User: An aspartate on a helix of an alphaproteobacterial acyl carrier protein sits against my nanobody's CDR2 loop. What surrounds it?

Target: MTGRTTVIDIANGVREVIEYHLGAAKAGMTEDARLTDLGADSIDLYELVMSLEEKFNINIDDRDAQRLTTVGDTIEFIKSRLS

Starting nanobody: EVQLLESGGGLVQPGGSLRLSCAASGRSISDYNIGWFRQAPGKGREFVATITQLGLFTYYGDSVKGRFTISRDNSKNTAYLQMNSLRAEDTAVYYCAAAGGGLAGLPLPERYDYWGQGTQVTVSS

Predicted starting complex, target first:
Amino acid sequence: MTGRTTVIDIANGVREVIEYHLGAAKAGMTEDARLTDLGADSIDLYELVMSLEEKFNINIDDRDAQRLTTVGDTIEFIKSRLS
Amino acid sequence: EVQLLESGGGLVQPGGSLRLSCAASGRSISDYNIGWFRQAPGKGREFVATITQLGLFTYYGDSVKGRFTISRDNSKNTAYLQMNSLRAEDTAVYYCAAAGGGLAGLPLPERYDYWGQGTQVTVSS
């Protein structure tokens, strides 16, 4: 359960951060949902990435941030940095 | 080690414009997030602006938002601060600084490992 619970916690944690910063309803946060379609402008994206770094205690640079197009992209990125 | 050298400071009238340059040497600026800070006499360093390694994000201090624009040209190993609508309270020594790593804490001066010597900007009627 530990490994599975950690993966579930990552996905939930990412969605909570997105909901907090963008105000998006969880029903609209499918894995293919684009962060820009959920209402993110440039300042929102900066603050979102900053919150993810703090929550998960990782570094996300510009090159990494370019890969964070969708909710799913973001979850997979965080999972890869924590494995 | 990256070395940073600011230029473009000077005396300007209120409402005027200046463009500061931050030329890097020793290392490619593309490895760094770049920040501009300023320090007026008797005050601490104030965050002005930051631009991330590829320019994906920019962030500005409240006192300069809408008037200043940070940019970078990685092919020229240089970052810039365009300062428009200058006011007397913009008078300060302006420093550029470089930080590797992620995006957290970039408004904080302690996040930056490398600093230029500064260039004086004086806004006076």

Expert: That is target Asp62, hydrogen bonded by binder Thr52 and the backbone of binder residues 54 to 56. Nearby, two binder rings lean on target Tyr46, and the CDR3 backbone bonds to target Tyr46 and Glu53. Numbering is sequential along each chain, not an antibody scheme. Every structure and effect here is a computed prediction, not a measurement.

User: Binder Phe57 touches target Leu45, Tyr46 and Ala65, Tyr59 touches target Tyr46, and Ala104 meets target Glu53. Tell me what changing phenylalanine 57 to tryptophan, tyrosine 59 to phenylalanine and alanine 104 to threonine does to affinity.

Expert: It raises predicted affinity greatly, making this candidate the reference, on which further changes build. Trp57 adds hydrogen bonds to target Ser42, Thr104 adds one to target Glu53, and Phe59 stays against target Tyr46. The new bonds probably help, though no change is isolated.

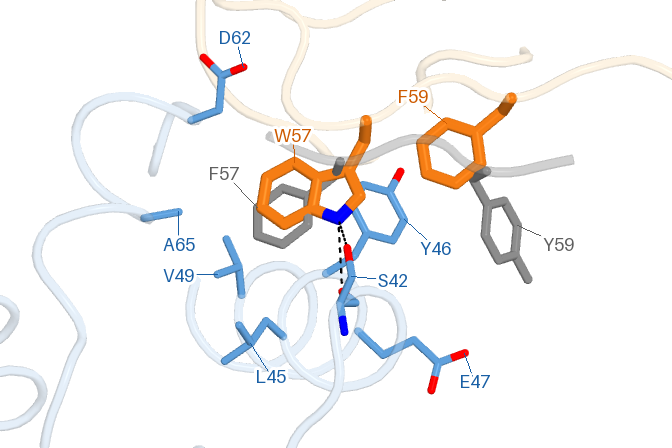
Phenylalanine 57 to tryptophan and tyrosine 59 to phenylalanine, old side chains gray and new orange, with target Ser42 and Tyr46 in blue. Each close-up shows one of several predicted models, with close polar atoms joined by dashes; the text counts only contacts that most of the models share.

User: Thr52 bonds to target Asp62, binder Gln53 touches target Asp61, and Trp57 bonds to target Ser42. Weaker or stronger: threonine 52 to histidine, glutamine 53 to asparagine and tryptophan 57 to phenylalanine?

Expert: Much weaker, as predicted. No reliable binding arrangement emerges, so contacts cannot explain the loss.

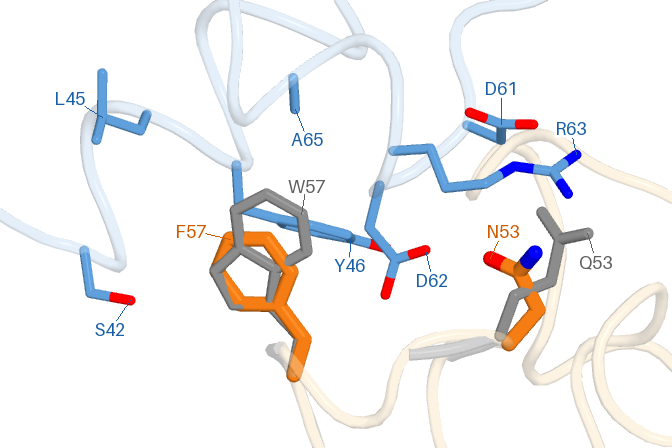
Tryptophan 57 to phenylalanine and glutamine 53 to asparagine, overlaid on the reference pose near target Ser42 and Asp61.

User: Leu54 touches target Asp62 and Arg63, Gly102 grazes target Glu53 and loop residues 59 to 61, and Leu103 rests on target Tyr46 and Val49. Is binding preserved, improved or reduced following leucine 54 to arginine, glycine 102 to tyrosine and leucine 103 to phenylalanine?

Expert: Sharply reduced in the prediction. The binder's placement is uncertain, so crowding by the larger side chains is only a guess.

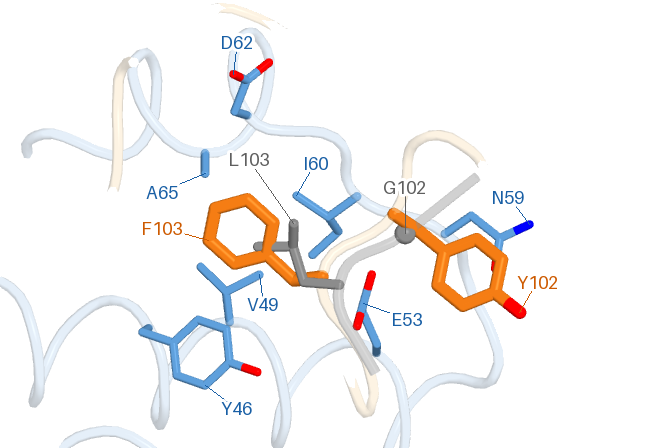
Leucine 103 to phenylalanine and glycine 102 to tyrosine, near target Tyr46 and Glu53.

User: Would leucine 54 to isoleucine, against target Asp62 and Arg63, tighten or loosen the grip?

Expert: It is predicted to tighten it, and joins the reference. Ile54 keeps those contacts, while the backbones of binder Gln53 and Gly55 gain bonds to target Asp62. Branching nearer the backbone may settle the loop around the aspartate.

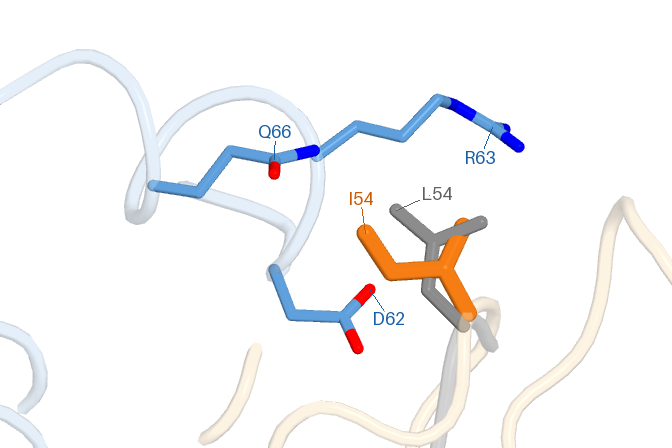
Leucine 54 to isoleucine, beside target Asp62, Arg63 and Gln66.

User: Thr104 bonds to target Glu53 through both backbone and side chain. Does threonine 104 to valine make the binder stick better?

Expert: No, predicted binding is worse. Valine touches target Met50, Glu53 and Glu54 but loses both bonds. Since it resembles threonine in shape, the missing hydroxyl is the likely cause.

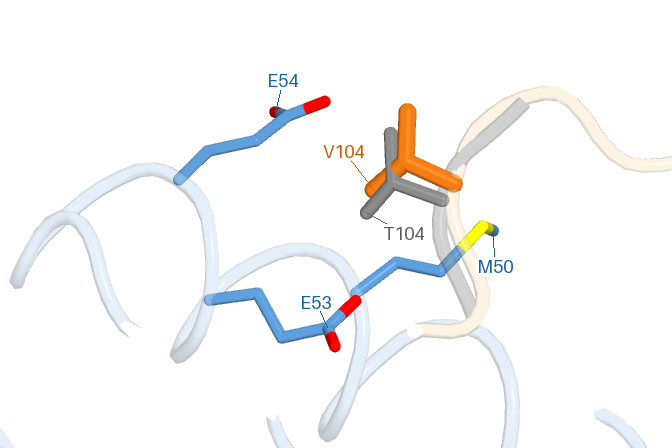
Threonine 104 to valine, beside target Met50, Glu53 and Glu54.

User: Leu56 touches target Asp62 and Gln66, and the Leu103 backbone bonds to target Tyr46 and Glu53. What do leucine 56 to methionine and leucine 103 to proline do to affinity?

Expert: They lower computed affinity steeply. Met56 adds contact with target Ala65, but Pro103 loses both backbone bonds. Proline lacks an amide hydrogen and restricts the backbone, making it the likelier, though unproven, culprit.

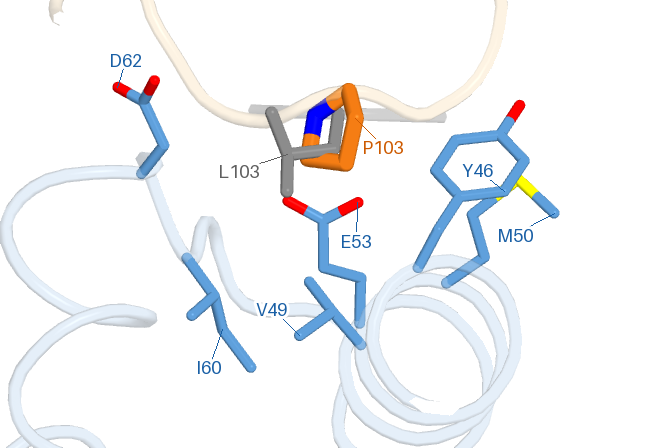
Leucine 103 to proline, near target Tyr46, Val49 and Glu53.

User: The Gly55 backbone bonds to target Asp62, while Gly102 skims the target loop. Weaker or stronger: glycine 55 to asparagine with glycine 102 to serine?

Expert: Far weaker in the prediction, with no dependable structure to inspect. Either position may need glycine's small size or flexibility.

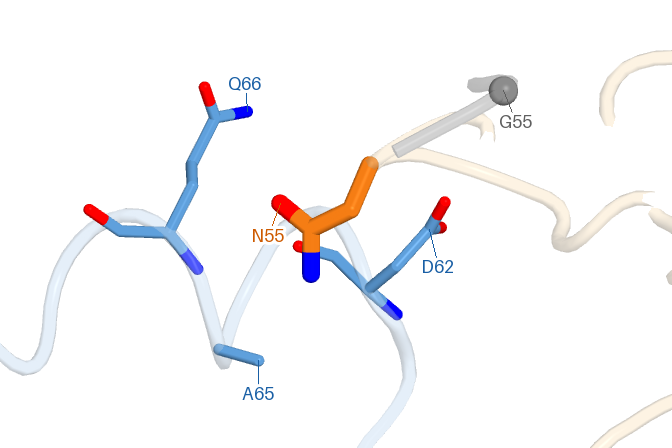
Glycine 55 to asparagine, overlaid on the reference pose near target Asp62 and Gln66.

User: Is binding preserved, improved or reduced with glycine 102 to serine alone, beside that loop?

Expert: Predicted binding is reduced. Serine bonds to target Glu53 and touches target Asn59, but Thr104 loses its backbone bond to that glutamate, apparently a poor trade. The milder loss suggests that binder Asn55 also hurts the previous candidate.

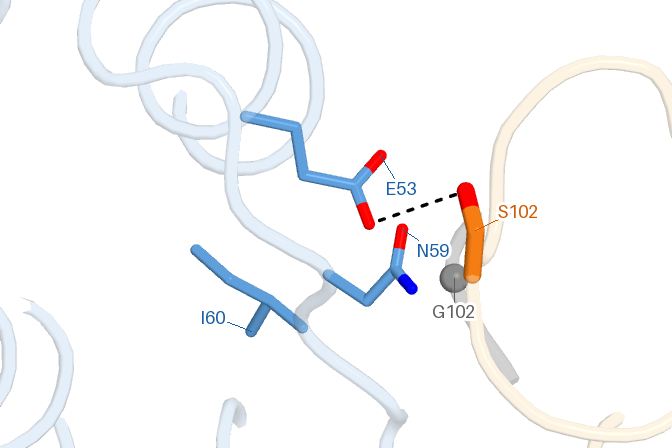
Glycine 102 to serine, beside target Glu53, Asn59 and Ile60.

User: Binder Phe59 leans on target Tyr46. Would phenylalanine 59 to methionine tighten or loosen the grip?

Expert: Neither, likely: modelled binding is about the same, and the reference keeps phenylalanine. Methionine also touches target Tyr46, so a ring seems unnecessary.

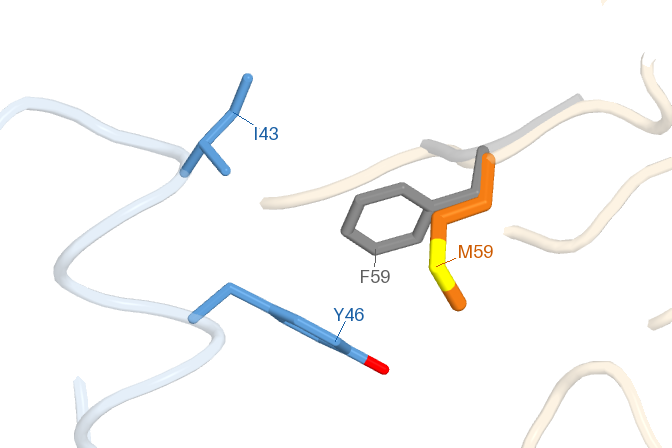
Phenylalanine 59 to methionine, near target Ile43 and Tyr46.

User: Binder Gln53 touches target Asp61 and bonds through its backbone to target Asp62, while Gly102 brushes the target loop. Do glutamine 53 to threonine and glycine 102 to threonine make the binder stick better?

Expert: No, predicted binding is much worse. Binder Thr53 loses contact with target Asp61, Thr102 meets target Asn59, and Thr104 again loses its backbone bond to target Glu53. As with serine, a side chain at 102 may displace CDR3, though both changes could contribute.

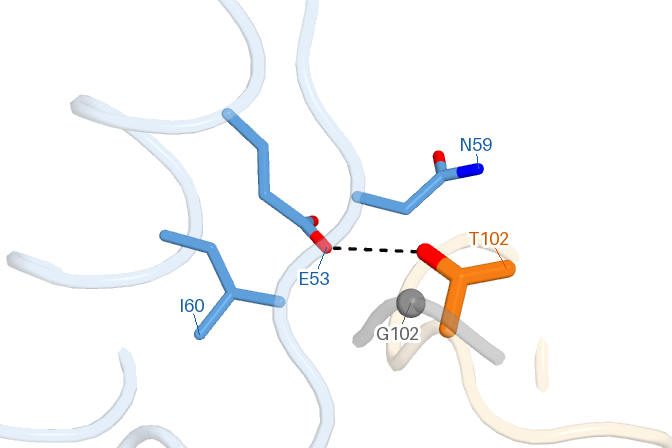
Glycine 102 to threonine, beside target Glu53 and Asn59.

User: Thr52 and Leu56 bond to target Asp62, and Leu103 lies against target Tyr46 and Val49. Tell me what threonine 52 to serine, leucine 56 to isoleucine and leucine 103 to tyrosine do to affinity.

Expert: They lower expected affinity greatly. Tyr103 bonds to target Asp62 but loses its backbone bond to target Tyr46. Ile56 lacks the bond to target Asp62, and Trp57 loses one to target Ser42. The new contacts seem to come at the expense of the existing network.

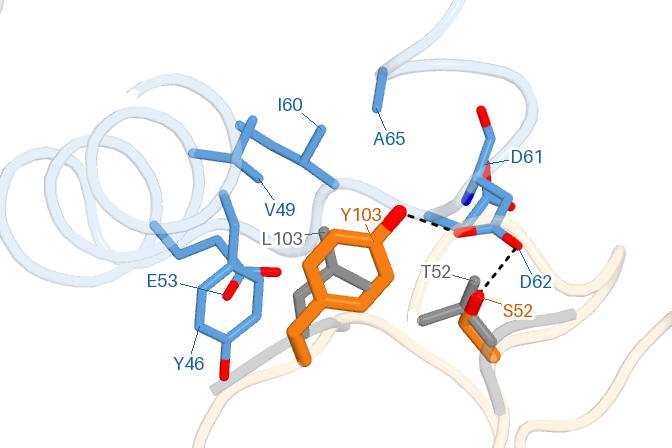
Leucine 103 to tyrosine and threonine 52 to serine, near target Tyr46 and Asp62.

User: Binder Phe59 and Leu103 both touch target Tyr46. Weaker or stronger: phenylalanine 59 to isoleucine with leucine 103 to phenylalanine?

Expert: Much weaker, as modelled. Both keep their contacts, and Phe103 also reaches target Ile60, Asp61, Asp62 and Ala65. The contacts do not explain the drop, although the ring may be too bulky.

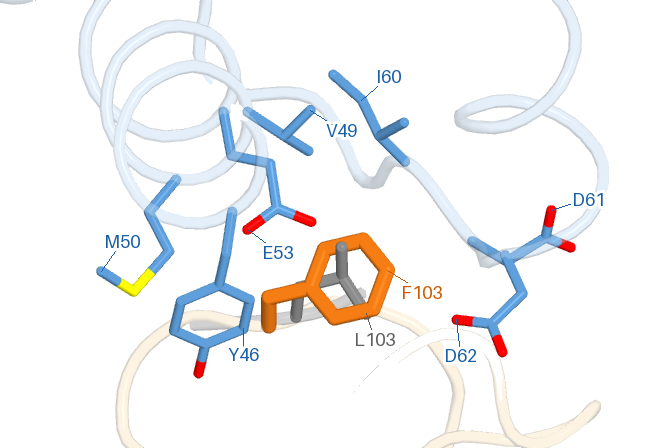
Leucine 103 to phenylalanine, among target Tyr46, Ile60 and Asp62.

User: Is binding preserved, improved or reduced following leucine 103 to lysine, at that spot against target Tyr46 and Val49?

Expert: Roughly preserved in the prediction, so the reference stays. Lysine keeps both backbone bonds, bonds to the backbone of target Ile60 and forms a salt bridge with target Asp62. Binder Thr52, Gly55 and Trp57 each lose a contact with that aspartate, perhaps cancelling the gain.

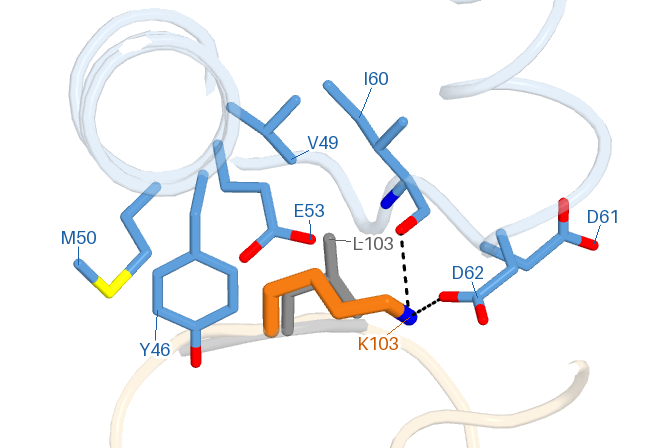
Leucine 103 to lysine, among target Tyr46, Ile60 and Asp62.

User: The Gly55 and Leu56 backbones hold target Asp62, and binder Phe59 touches target Tyr46. Would glycine 55 to methionine, leucine 56 to phenylalanine and phenylalanine 59 to glycine tighten or loosen the grip?

Expert: They are predicted to loosen it severely, leaving no trustworthy complex. Added bulk in the turn and the missing side chain at binder position 59 are both plausible causes.

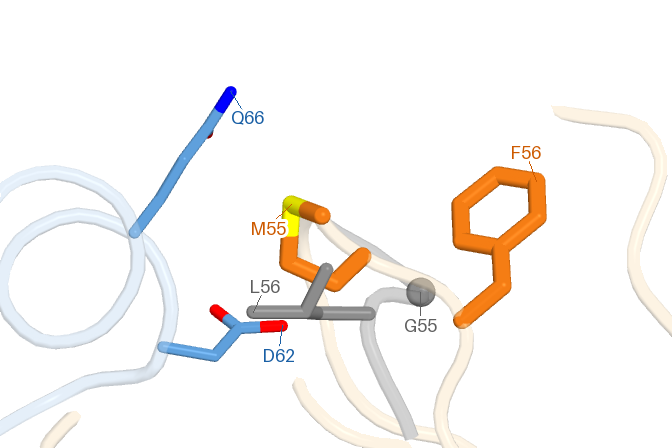
Glycine 55 to methionine and leucine 56 to phenylalanine, near target Asp62 and Gln66.

User: Ile54 touches target Asp62 and Arg63, while Gly101 just reaches target Asn59. Do isoleucine 54 to phenylalanine and glycine 101 to glutamine make the binder stick better?

Expert: No, predicted binding stays roughly level, and neither is kept. Phe54 holds the same contacts and Gln101 bonds to target Asp61, but binder Gln53 lets go of target Asp61 and Asp62. Gains and losses may balance.

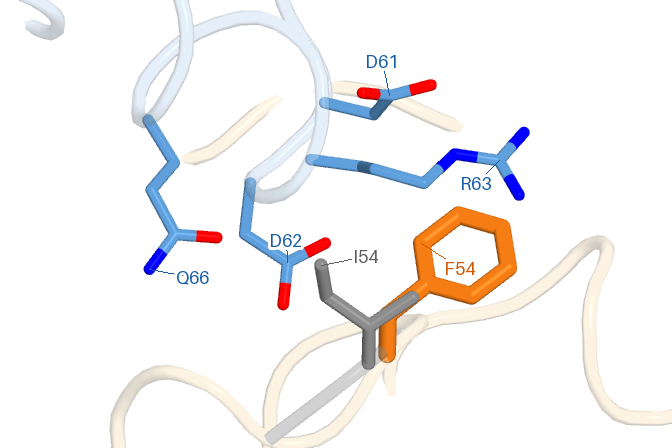
Isoleucine 54 to phenylalanine, beside target Asp62 and Arg63.

User: Asp31 in CDR1 lightly contacts target Arg63, and Gly55 bonds to target Asp62. What do aspartate 31 to phenylalanine and glycine 55 to tyrosine do to affinity?

Expert: They lower predicted affinity sharply, and the binder cannot be placed reliably. That holds for every candidate replacing Gly55, suggesting the turn needs glycine, though it never changes alone.

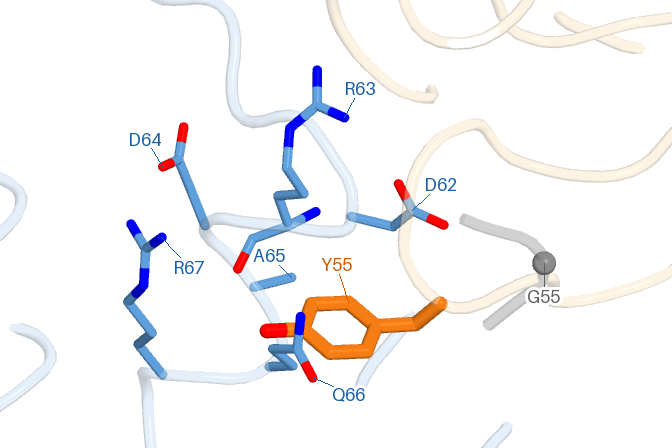
Glycine 55 to tyrosine, overlaid on the reference pose near target Asp62 and Gln66.

User: Ile54 rests on target Asp62 and Arg63, and Thr104 bonds to target Glu53. Weaker or stronger: isoleucine 54 to valine with threonine 104 to tyrosine?

Expert: Far weaker, as computed. Val54 keeps its contacts, whereas Tyr104 loses both bonds and scarcely meets target Glu53. That loss probably matters, as with valine at 104; tyrosine's hydroxyl may sit too far out to substitute.

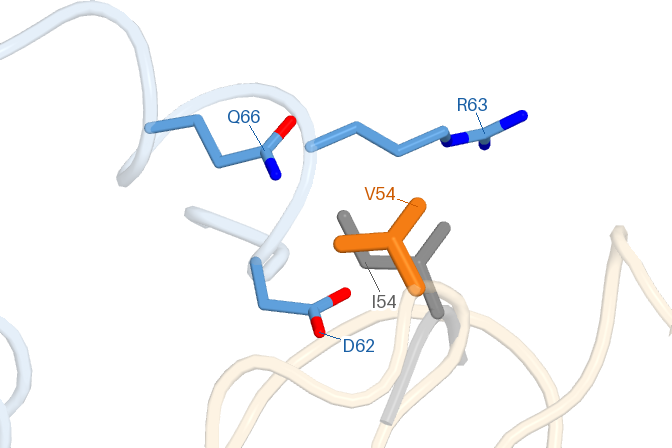
Isoleucine 54 to valine, beside target Asp62 and Arg63.

User: Binder Gln53 touches target Asp61, and Leu103 touches target Tyr46 and Val49. Is binding preserved, improved or reduced following glutamine 53 to methionine and leucine 103 to valine?

Expert: Improved in the prediction, and both enter the reference. Binder Met53 keeps glutamine's contacts. Val103 retains its backbone bonds while trading target Val49 for Asp61, and Ile54 now reaches target Gln66. The loops may seat more snugly, but neither change can be credited alone.

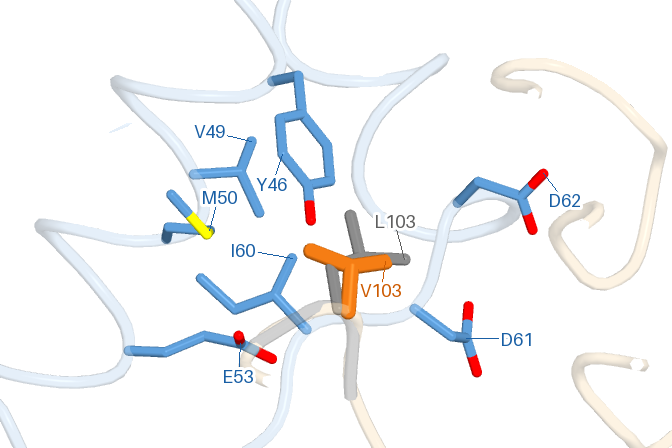
Leucine 103 to valine, among target Tyr46, Val49 and Asp61.

User: Trp57 bonds to target Ser42, binder Phe59 touches target Tyr46, and Thr104 bonds to target Glu53. Would tryptophan 57 to phenylalanine, phenylalanine 59 to tyrosine and threonine 104 to leucine tighten or loosen the grip?

Expert: They are expected to loosen it greatly. The rings still pack and Leu104 touches target Met50, but the bonds to target Ser42, the side-chain bond to target Glu53 and Val103's bond to target Tyr46 disappear. Nonpolar contact apparently cannot replace them.

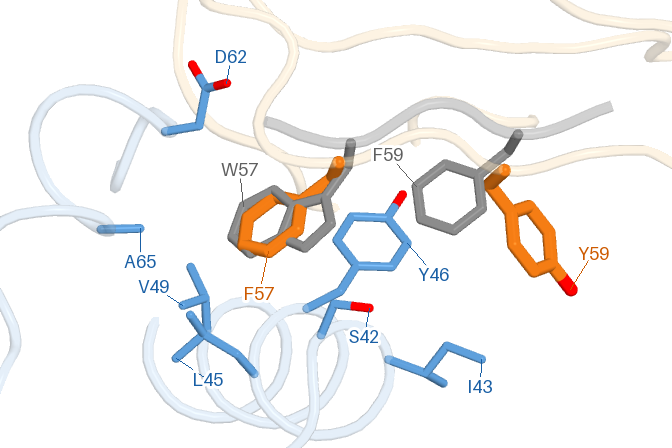
Tryptophan 57 to phenylalanine and phenylalanine 59 to tyrosine, near target Ser42 and Tyr46.

User: Which candidate is best overall?

Expert: The one with binder Met53, Ile54, Trp57, Phe59, Val103 and Thr104. It is predicted to bind far better than the start, with a confidently modelled interface that includes a salt bridge from binder Asp31 to target Arg63.

Final nanobody: EVQLLESGGGLVQPGGSLRLSCAASGRSISDYNIGWFRQAPGKGREFVATITMIGLWTFYGDSVKGRFTISRDNSKNTAYLQMNSLRAEDTAVYYCAAAGGGVTGLPLPERYDYWGQGTQVTVSS

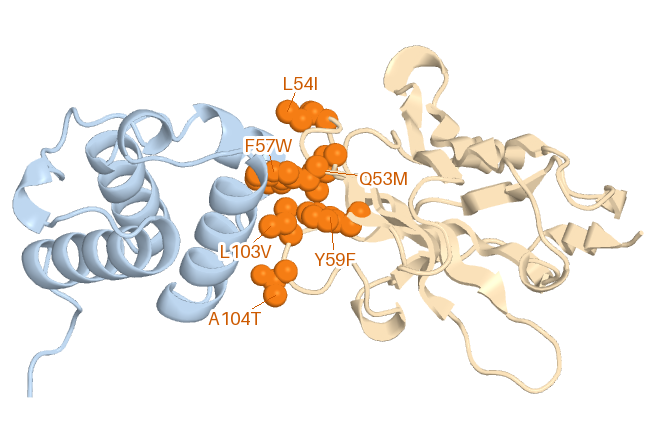
The whole final complex, target pale blue and binder pale orange, with side chains that differ from the start as orange spheres.

User: What does this target want from a binder?

Expert: The predictions favor hydrogen bonds around target Asp62, from binder Thr52 and the backbone of residues 53 to 56, with isoleucine at 54 and glycine at 55. They favor tryptophan at 57, which packs while bonding to target Ser42, and threonine at 104, whose hydroxyl reaches target Glu53. Against target Tyr46, binder position 59 accepts phenylalanine or methionine, while 103 suits valine, leucine or lysine with its backbone free to bond.

They disfavor side chains at binder position 102 and nonpolar replacements for Thr104. On the less certain evidence of combined changes, they also disfavor replacing Gly55 or putting proline or an aromatic ring at 103.